# A helical minibinder against catechol 2,3-dioxygenase

The target is a catechol 2,3-dioxygenase from Rhodobacterales, a member of an enzyme family that opens the aromatic ring of catechols. The binding site includes two helical stretches and neighboring loops, a surface that mixes acidic side chains, small nonpolar ones and exposed backbone.

Target sequence: MTAYLEHANVTVSNPEQTAAWMEDIFGWKIRWQGDAMESGHTIHIGSETSYVALYAPDASPTNGPRSYDTRGGLNHLALVVDDFEDTRAKVIAAGFTPGDIHSYEPGQRFYFKDDNNIEFEVVHYGTPPLT

The starting binder has 94 residues and meets the site with two helices.

Starting sequence: NEELEELEENLENLKEEKEEMIAQHGRVLTNAAALMEELEEKGDDAKLEELLRMLIRRTRVFIKSMARIEKKIEKVKEKIEEEEEREEGRERRQ

Folding the sequences together gives this model.
């Protein structure tokens, strides 16, 4: 049996707002929410098999250093989507600015940053080429 | 003294979070208005309805989030007042 990645945990300022746009863009559902063990509030949002834990401390969190310059930093989360163009429109509707589309390897991708400075990679793999 | 400094720093961070929340919701409204115009031009009623539902949800969450952060701000202000009263009380007892 091989382990699978069940969740990531990220700090956000407002987990309700982040969960709302994640539901709109990714089709995820809130799996659980409640007060964190010591302080703050957490929402688990995702699919049946995986999720992101959105942690909001009681004190307002601040932006950290650039993740790409920081050991242990989270550089991005990648999501595979079924409808690439519809997802890109939803990213715009959520108030974010998606980057350029890259058709560099199998499939297409673009990146966007949310209001917590978390970078997301949206990937769509087309039908594999048939011979 | 240190307690007051920490409380005032927390208050300033909460005010900044509030301003960022307002700005983000403004971007949601601005981007949605542009998309609505585009979808109306295409006559895509299904996508217009979907966008409207997203806006309603985002606005409800924004209203609740604003109420939550205002409550946090008020709580910190009360703690600042309490600590200032303790400081004044200590100074008078000498």
């Amino acid at each position: 049996m091989t382990a699978y990645l069940e969740h990531a945990n990220v700090t956000v300022s407002n987990p309700e707002q982040t969960a709302a746009w994640m539901e709109d863009i990714f089709g995820w559902k809130i799996r659980w929410q409640g007060d964190a063990m010591e302080s703050g509030h957490t929402i688990h949002i995702g699919s049946e098999t995986s999720y992101v834990a959105l942690y909001a401390p009681d004190a307002s969190p601040t932006n950290g250093p650039r993740s790409y310059d920081t050991r242990g930093g989270l550089n991005h989360l990648a999501l595979v989507v079924d409808d690439f163009e519809d997802t890109r429109a939803k990213v715009i509707a959520a108030g974010f600015t998606p980057g350029d589309i890259h058709s560099y390897e199998p499939g297409q991708r673009f990146y966007f940053k949310d209001d917590n400075n978390i970078e997301f990679e949206v990937v769509h793999y087309g039908t594999p080429p048939l011979t | 003294n240190e307690e007051l400094e920490e409380l005032e720093e927390n208050l300033e961070n909460l005010k900044e979070e509030k301003e960022e929340m307002i700005a983000q919701h403004g971007r949601v409204l601005t981007n949605a208005a542009a998309l609505m115009e585009e979808l109306e031009e295409k006559g895509d009623d299904a996508k217009l309805e979907e966008l409207l539902r997203m806006l309603i949800r985002r606005t409800r969450v924004f209203i609740k989030s604003m109420a939550r952060i205002e409550k946090k701000i008020e709580k910190v202000k009360e703690k600042i007042e309490e600590e200032e009263e303790r400081e004044e009380g200590r100074e008078r007892r000498q």

All structures here are computed models of the binder with its target, and every binding outcome is a prediction drawn from them, not a measurement. Each variant is built on the running best and compared with it. Edits always refer to binder positions.

## The target's two helices and their rim

The first variant, E20S/Q24H, alters the binder's helix 1. E20 has no lasting contact with the target, while Q24 hydrogen-bonds to the backbone of target A94 and lies against target F96 and D115. Predicted binding is improved, and both edits enter the running best. S20 also stays clear of the target. H24 keeps the backbone bond and rests on target G95 and F96, while binder R27 loses its packing on G95 and binder K72 its bond to target D58. A flat ring may suit this loop, but neither edit can be credited alone.

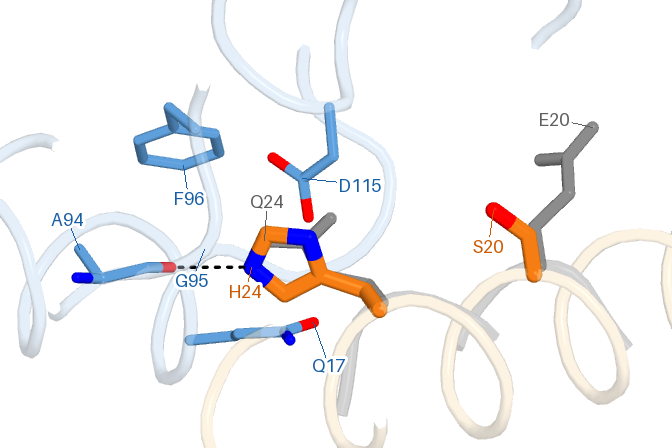
Q24H and E20S near target Q17, A94, G95, F96 and D115, with old side chains gray, new ones orange and target residues blue. The close-ups each come from a single predicted structure, whose polar contacts are dashed; the discussion ignores those that don't recur across predictions.

N31W/R57N changes both binder helices. N31 touches target I92 and hydrogen-bonds to its backbone. R57, on helix 2, lies over target A20 and E23, bonds to the A20 backbone and forms salt bridges with target E23 and D24. Predicted binding is far weaker, and the pair is discarded. The model no longer places the binder with confidence, so the new contacts are unknown. Tryptophan may be too bulky, or asparagine too short, or both.

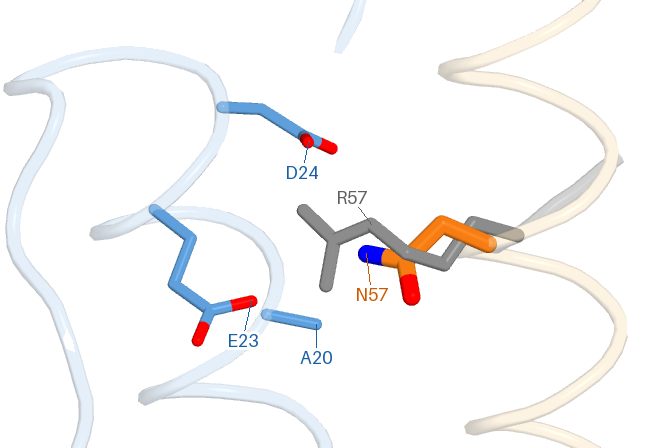
R57N with target A20, E23 and D24.

R57H replaces the same arginine on its own, again at the salt bridges to target E23 and D24. This gives stronger predicted binding, and H57 is carried forward. The histidine packs on target A20 and E23 and hydrogen-bonds to D24. Nearby, binder R58 gains contact with target W21, and binder S65 with target Q17. The salt bridges are evidently dispensable; a compact ring that retains a polar contact may let helix 2 seat more closely.

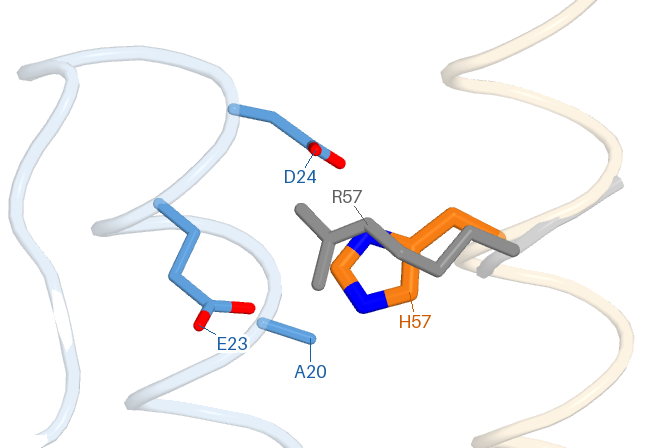
R57H with target A20, E23 and D24.

## The loops around the site

N10D puts a charge on helix 1, where N10 touches target A59 and hydrogen-bonds to the backbone of target S60. Predicted binding is essentially unchanged, and N10 stays. The aspartate makes no consistent contact, which suggests that the asparagine's interactions contribute little.

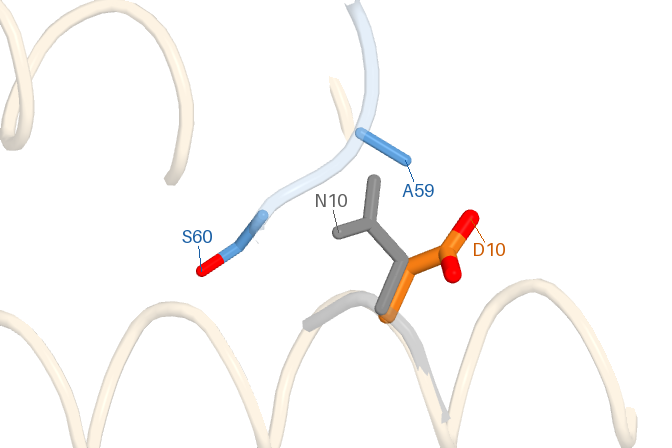
N10D with target A59 and S60.

S65A/K72V edits helix 2. S65 hydrogen-bonds to target N14 and touches target Q17, whereas K72 only grazes target P57 and D58. The prediction hardly moves, and neither edit is kept. A65 still meets Q17 but lacks the hydroxyl for the bond, V72 is out of steady contact, and binder M21 loses its contact with Q17. An exposed hydrogen bond may be worth little when water can take its place.

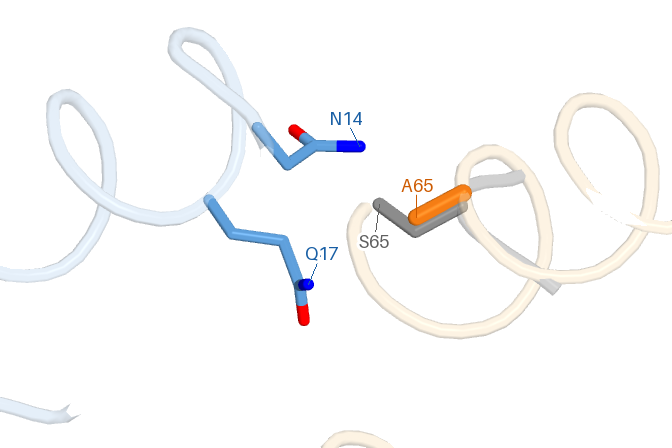
S65A with target N14 and Q17.

R27E reverses the charge of a helix 1 residue that hydrogen-bonds to the backbone of target G95. Predicted binding is reduced, so the running best retains R27. The glutamate rests against G95 without the bond. Arginine can donate a hydrogen bond to a backbone carbonyl and a carboxylate cannot, which probably explains the loss; negative charge may also be unwelcome near target D115.

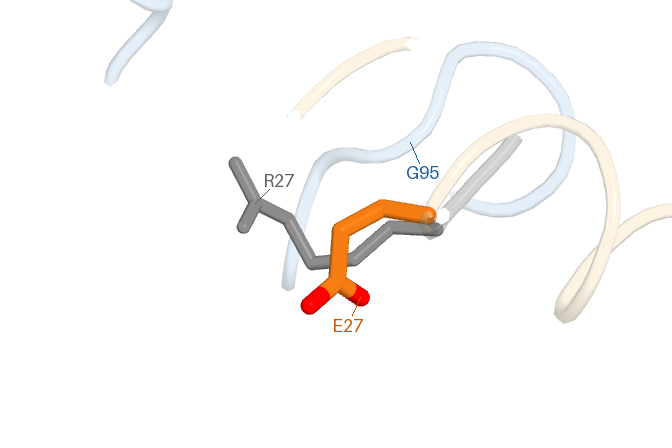
R27E with target G95.

## Opposite edges of the interface

In N13M/K47L, nonpolar side chains replace N13, which touches target T62, and K47, which forms a salt bridge with target D86. Predicted binding is about the same, and the pair is set aside. M13 reaches target S60 as well as T62, L47 lies against D86, and binder L51 gains contact with target A93. However, binder N10 loses its bond to S60 and binder L14 its packing there. The gains and losses may cancel, or all may be minor.

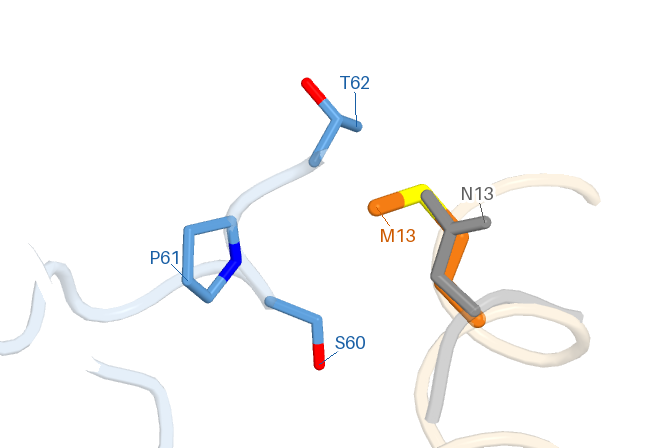
N13M with target S60, P61 and T62.

L35F enlarges a helix 1 side chain that sits on target A93. The variant leaves predicted binding much as it was, and L35 remains. Phenylalanine spreads across target A89, I92 and A93, so there is room for a ring, but wider coverage brings no evident benefit.

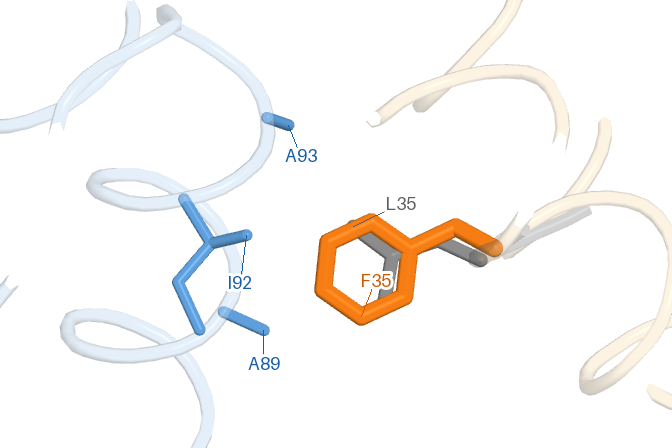
L35F with target A89, I92 and A93.

## The surface around target A94

H24Q restores the starting residue in place of the histidine, which bonds to the backbone of target A94 and rests on target G95 and F96. No clear change in predicted binding follows, and H24 stays. Glutamine makes the same backbone bond and touches target F96 and D115, while binder R27 regains its packing on G95. The ring is therefore not required in this background, and the earlier gain from E20S/Q24H remains unassigned.

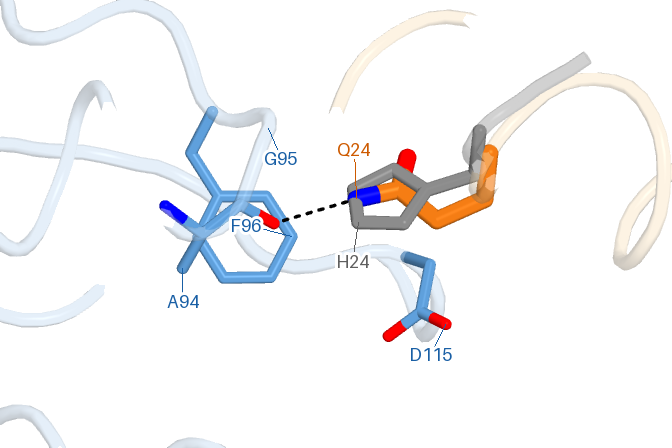
H24Q with target A94, G95, F96 and D115.

R58L removes a helix 2 arginine that lies against target A20 and W21 and hydrogen-bonds to the backbone of target A94. Predicted binding is stronger, and L58 joins the running best. Leucine packs against A20, W21 and A94, bridging the target's two helices. Binder M54 also gains contact with target A93 and A94, and binder H57 with target D24. This patch is largely nonpolar, so leucine probably fills it without the cost of stripping water from a charged group, a benefit that appears to outweigh the lost bond.

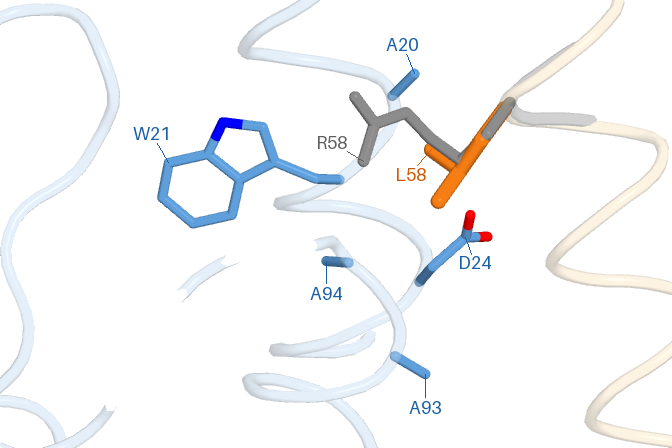
R58L with target A20, W21, D24, A93 and A94.

## Target E16 and the S60 loop

N10D is now tried with L58 in place, where N10 still touches target A59 and bonds to the backbone of target S60. Predicted binding is again unchanged, and the edit is dropped. D10 has no stable partner, strengthening the inference that this contact is optional.

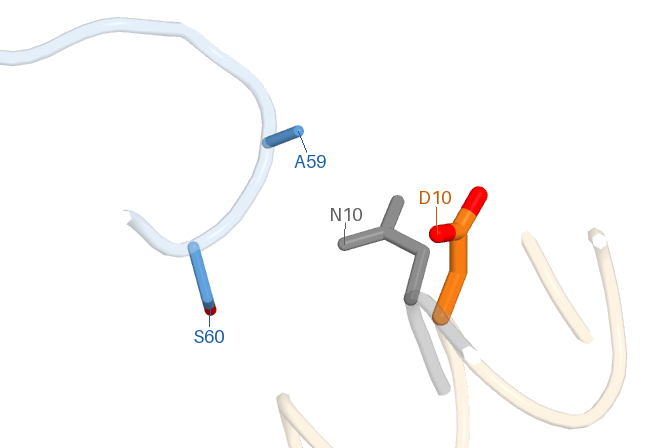
N10D with target A59 and S60.

K64R exchanges one basic residue for another on helix 2, where K64 has no persistent target contact. Predicted binding holds level, so lysine stays. R64 forms a salt bridge with target E16, but that glutamate already pairs with binder R68, and another partner may add little.

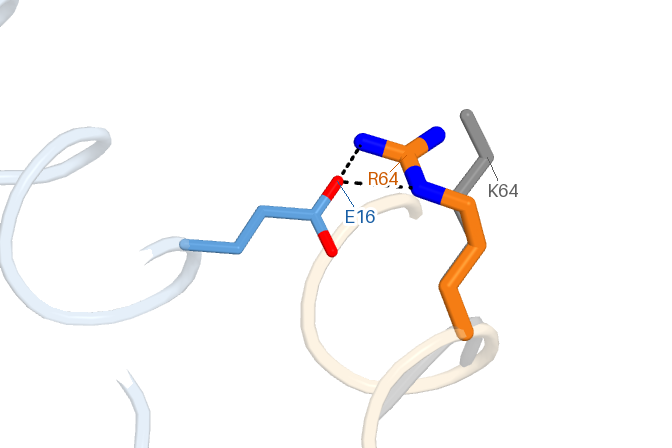
K64R with target E16.

L14K/E17D alters helix 1 beside the loop. Binder L14 rests on target S60, and binder E17 touches target S13 and hydrogen-bonds to S60. The pair makes no appreciable difference to predicted binding and is not adopted. K14 bonds to S60 and the backbone of target D58, while the shorter D17 keeps the S60 bond but leaves S13. Farther along, binder H24 and R27 engage target D115, through a hydrogen bond and a salt bridge respectively. These added polar contacts may only replace interactions with water.

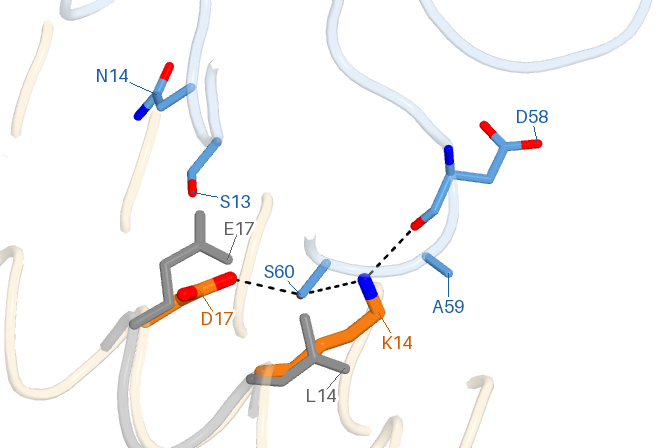
E17D and L14K with target S13, N14, D58, A59 and S60.

R68Y places an aromatic residue on helix 2, where R68 forms a salt bridge with target E16. Predicted binding is comparable, and R68 is retained. Tyrosine finds no regular contact, although binder H24 again touches and bonds to target D115. The salt bridge seems expendable, unless that distant gain offsets its loss.

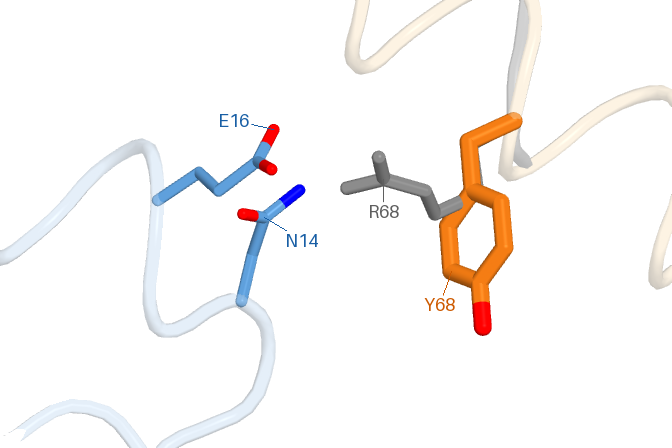
R68Y with target N14 and E16.

With L14Q, a polar amide replaces the binder leucine resting on target S60. The running best and the variant are about equal in predicted binding, so L14 stays. Glutamine only brushes target D58 and S60, suggesting that the leucine's contact carries little weight.

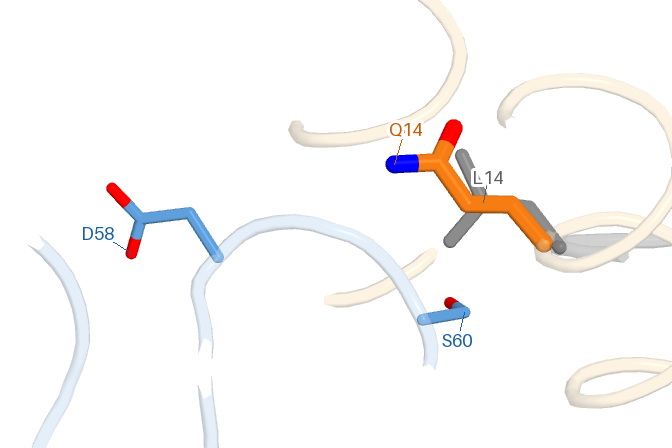
L14Q with target D58 and S60.

R68E puts an acid in place of the arginine paired with target E16. Predicted binding is effectively unchanged, and the edit is left out. E68 sits close to the like charge of E16 with no apparent penalty. Together with the tyrosine result, this points to an exposed edge where water screens charge.

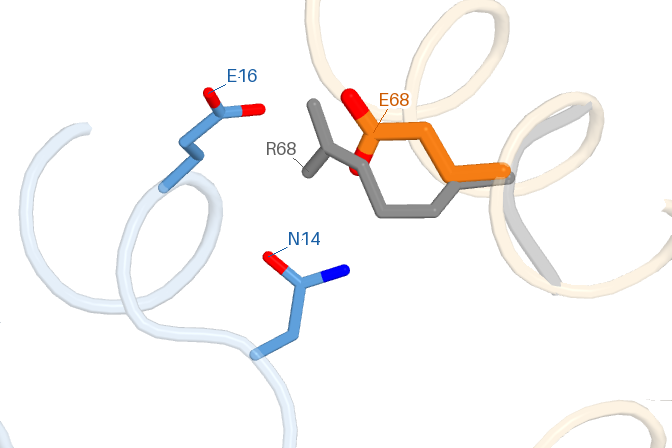
R68E with target N14 and E16.

## Along helix 1 and across to helix 2

E17D/H24Q combines two previously tried edits. Binder E17 touches target S13 and bonds to target S60; binder H24 bonds to the backbone of target A94 and rests on target G95 and F96. Predicted binding is neither clearly stronger nor weaker, and the running best stands. D17 keeps the S60 bond while losing S13, and Q24 reproduces the histidine's contacts. Preserving the hydrogen bonds may be enough at these positions.

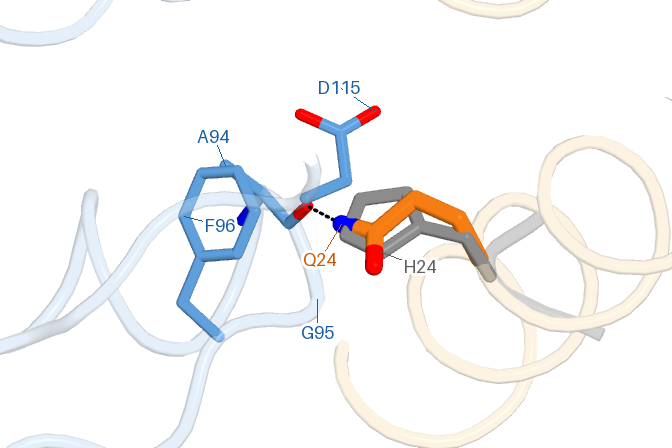
H24Q with target A94, G95, F96 and D115.

R27P/M54E involves both helices. R27 lies against target G95 and bonds to its backbone, while M54 packs among target D24, K90, A93 and A94. Predicted binding is sharply reduced, and both edits are rejected. P27 touches G95 without the bond. E54 still meets D24 and A93, but places its negative charge beside that of D24. Binder V28 loses its packing on A94, and binder H57 its packing on D24. Proline may distort helix 1 and glutamate may be repelled from the center of the site, but their shares of the loss cannot be separated.

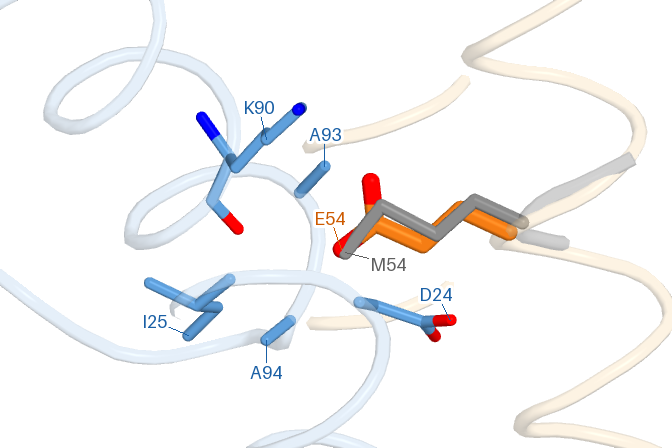
M54E with target D24, I25, K90, A93 and A94.

## The complex as a whole

The best design overall carries E20S/Q24H/R57H/R58L. Its predicted binding is far stronger than that of the starting design, and its interface is modeled with confidence.

Final sequence: NEELEELEENLENLKEEKESMIAHHGRVLTNAAALMEELEEKGDDAKLEELLRMLIHLTRVFIKSMARIEKKIEKVKEKIEEEEEREEGRERRQ

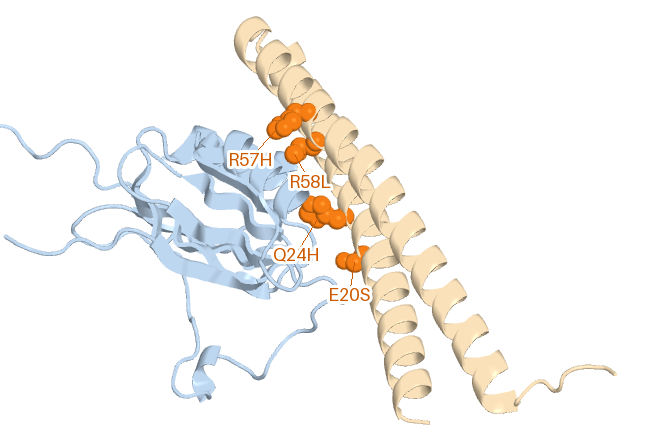
The whole final complex, with the target pale blue, the binder pale orange and side chains that differ from the start as orange spheres.

## What this target wants from a binder

The predictions favor a close, largely uncharged fit across the target's two helices. Binder position 58 prefers leucine to arginine against target A20, W21 and A94. Position 57 prefers histidine to arginine, packing while still bonding to target D24. Binder M54 and V28 extend the nonpolar contact around target A94, although neither is tested alone.

Along the target backbone from I92 to G95, the models favor hydrogen-bond donors. The best evidence is for arginine over glutamate at binder position 27. Histidine and glutamine serve about equally at position 24, and binder N31 supplies a similar bond whose individual value is unknown.

The edges are permissive. Edits at binder positions 10, 13, 14, 17, 35, 47, 64, 65, 68 and 72 leave predicted binding about the same, even when salt bridges come or go. The predictions argue against an acid at position 27 and strongly against N31W/R57N and R27P/M54E as pairs. By inference, they advise caution with bulk at 31, proline within helix 1 and negative charge beside target D24.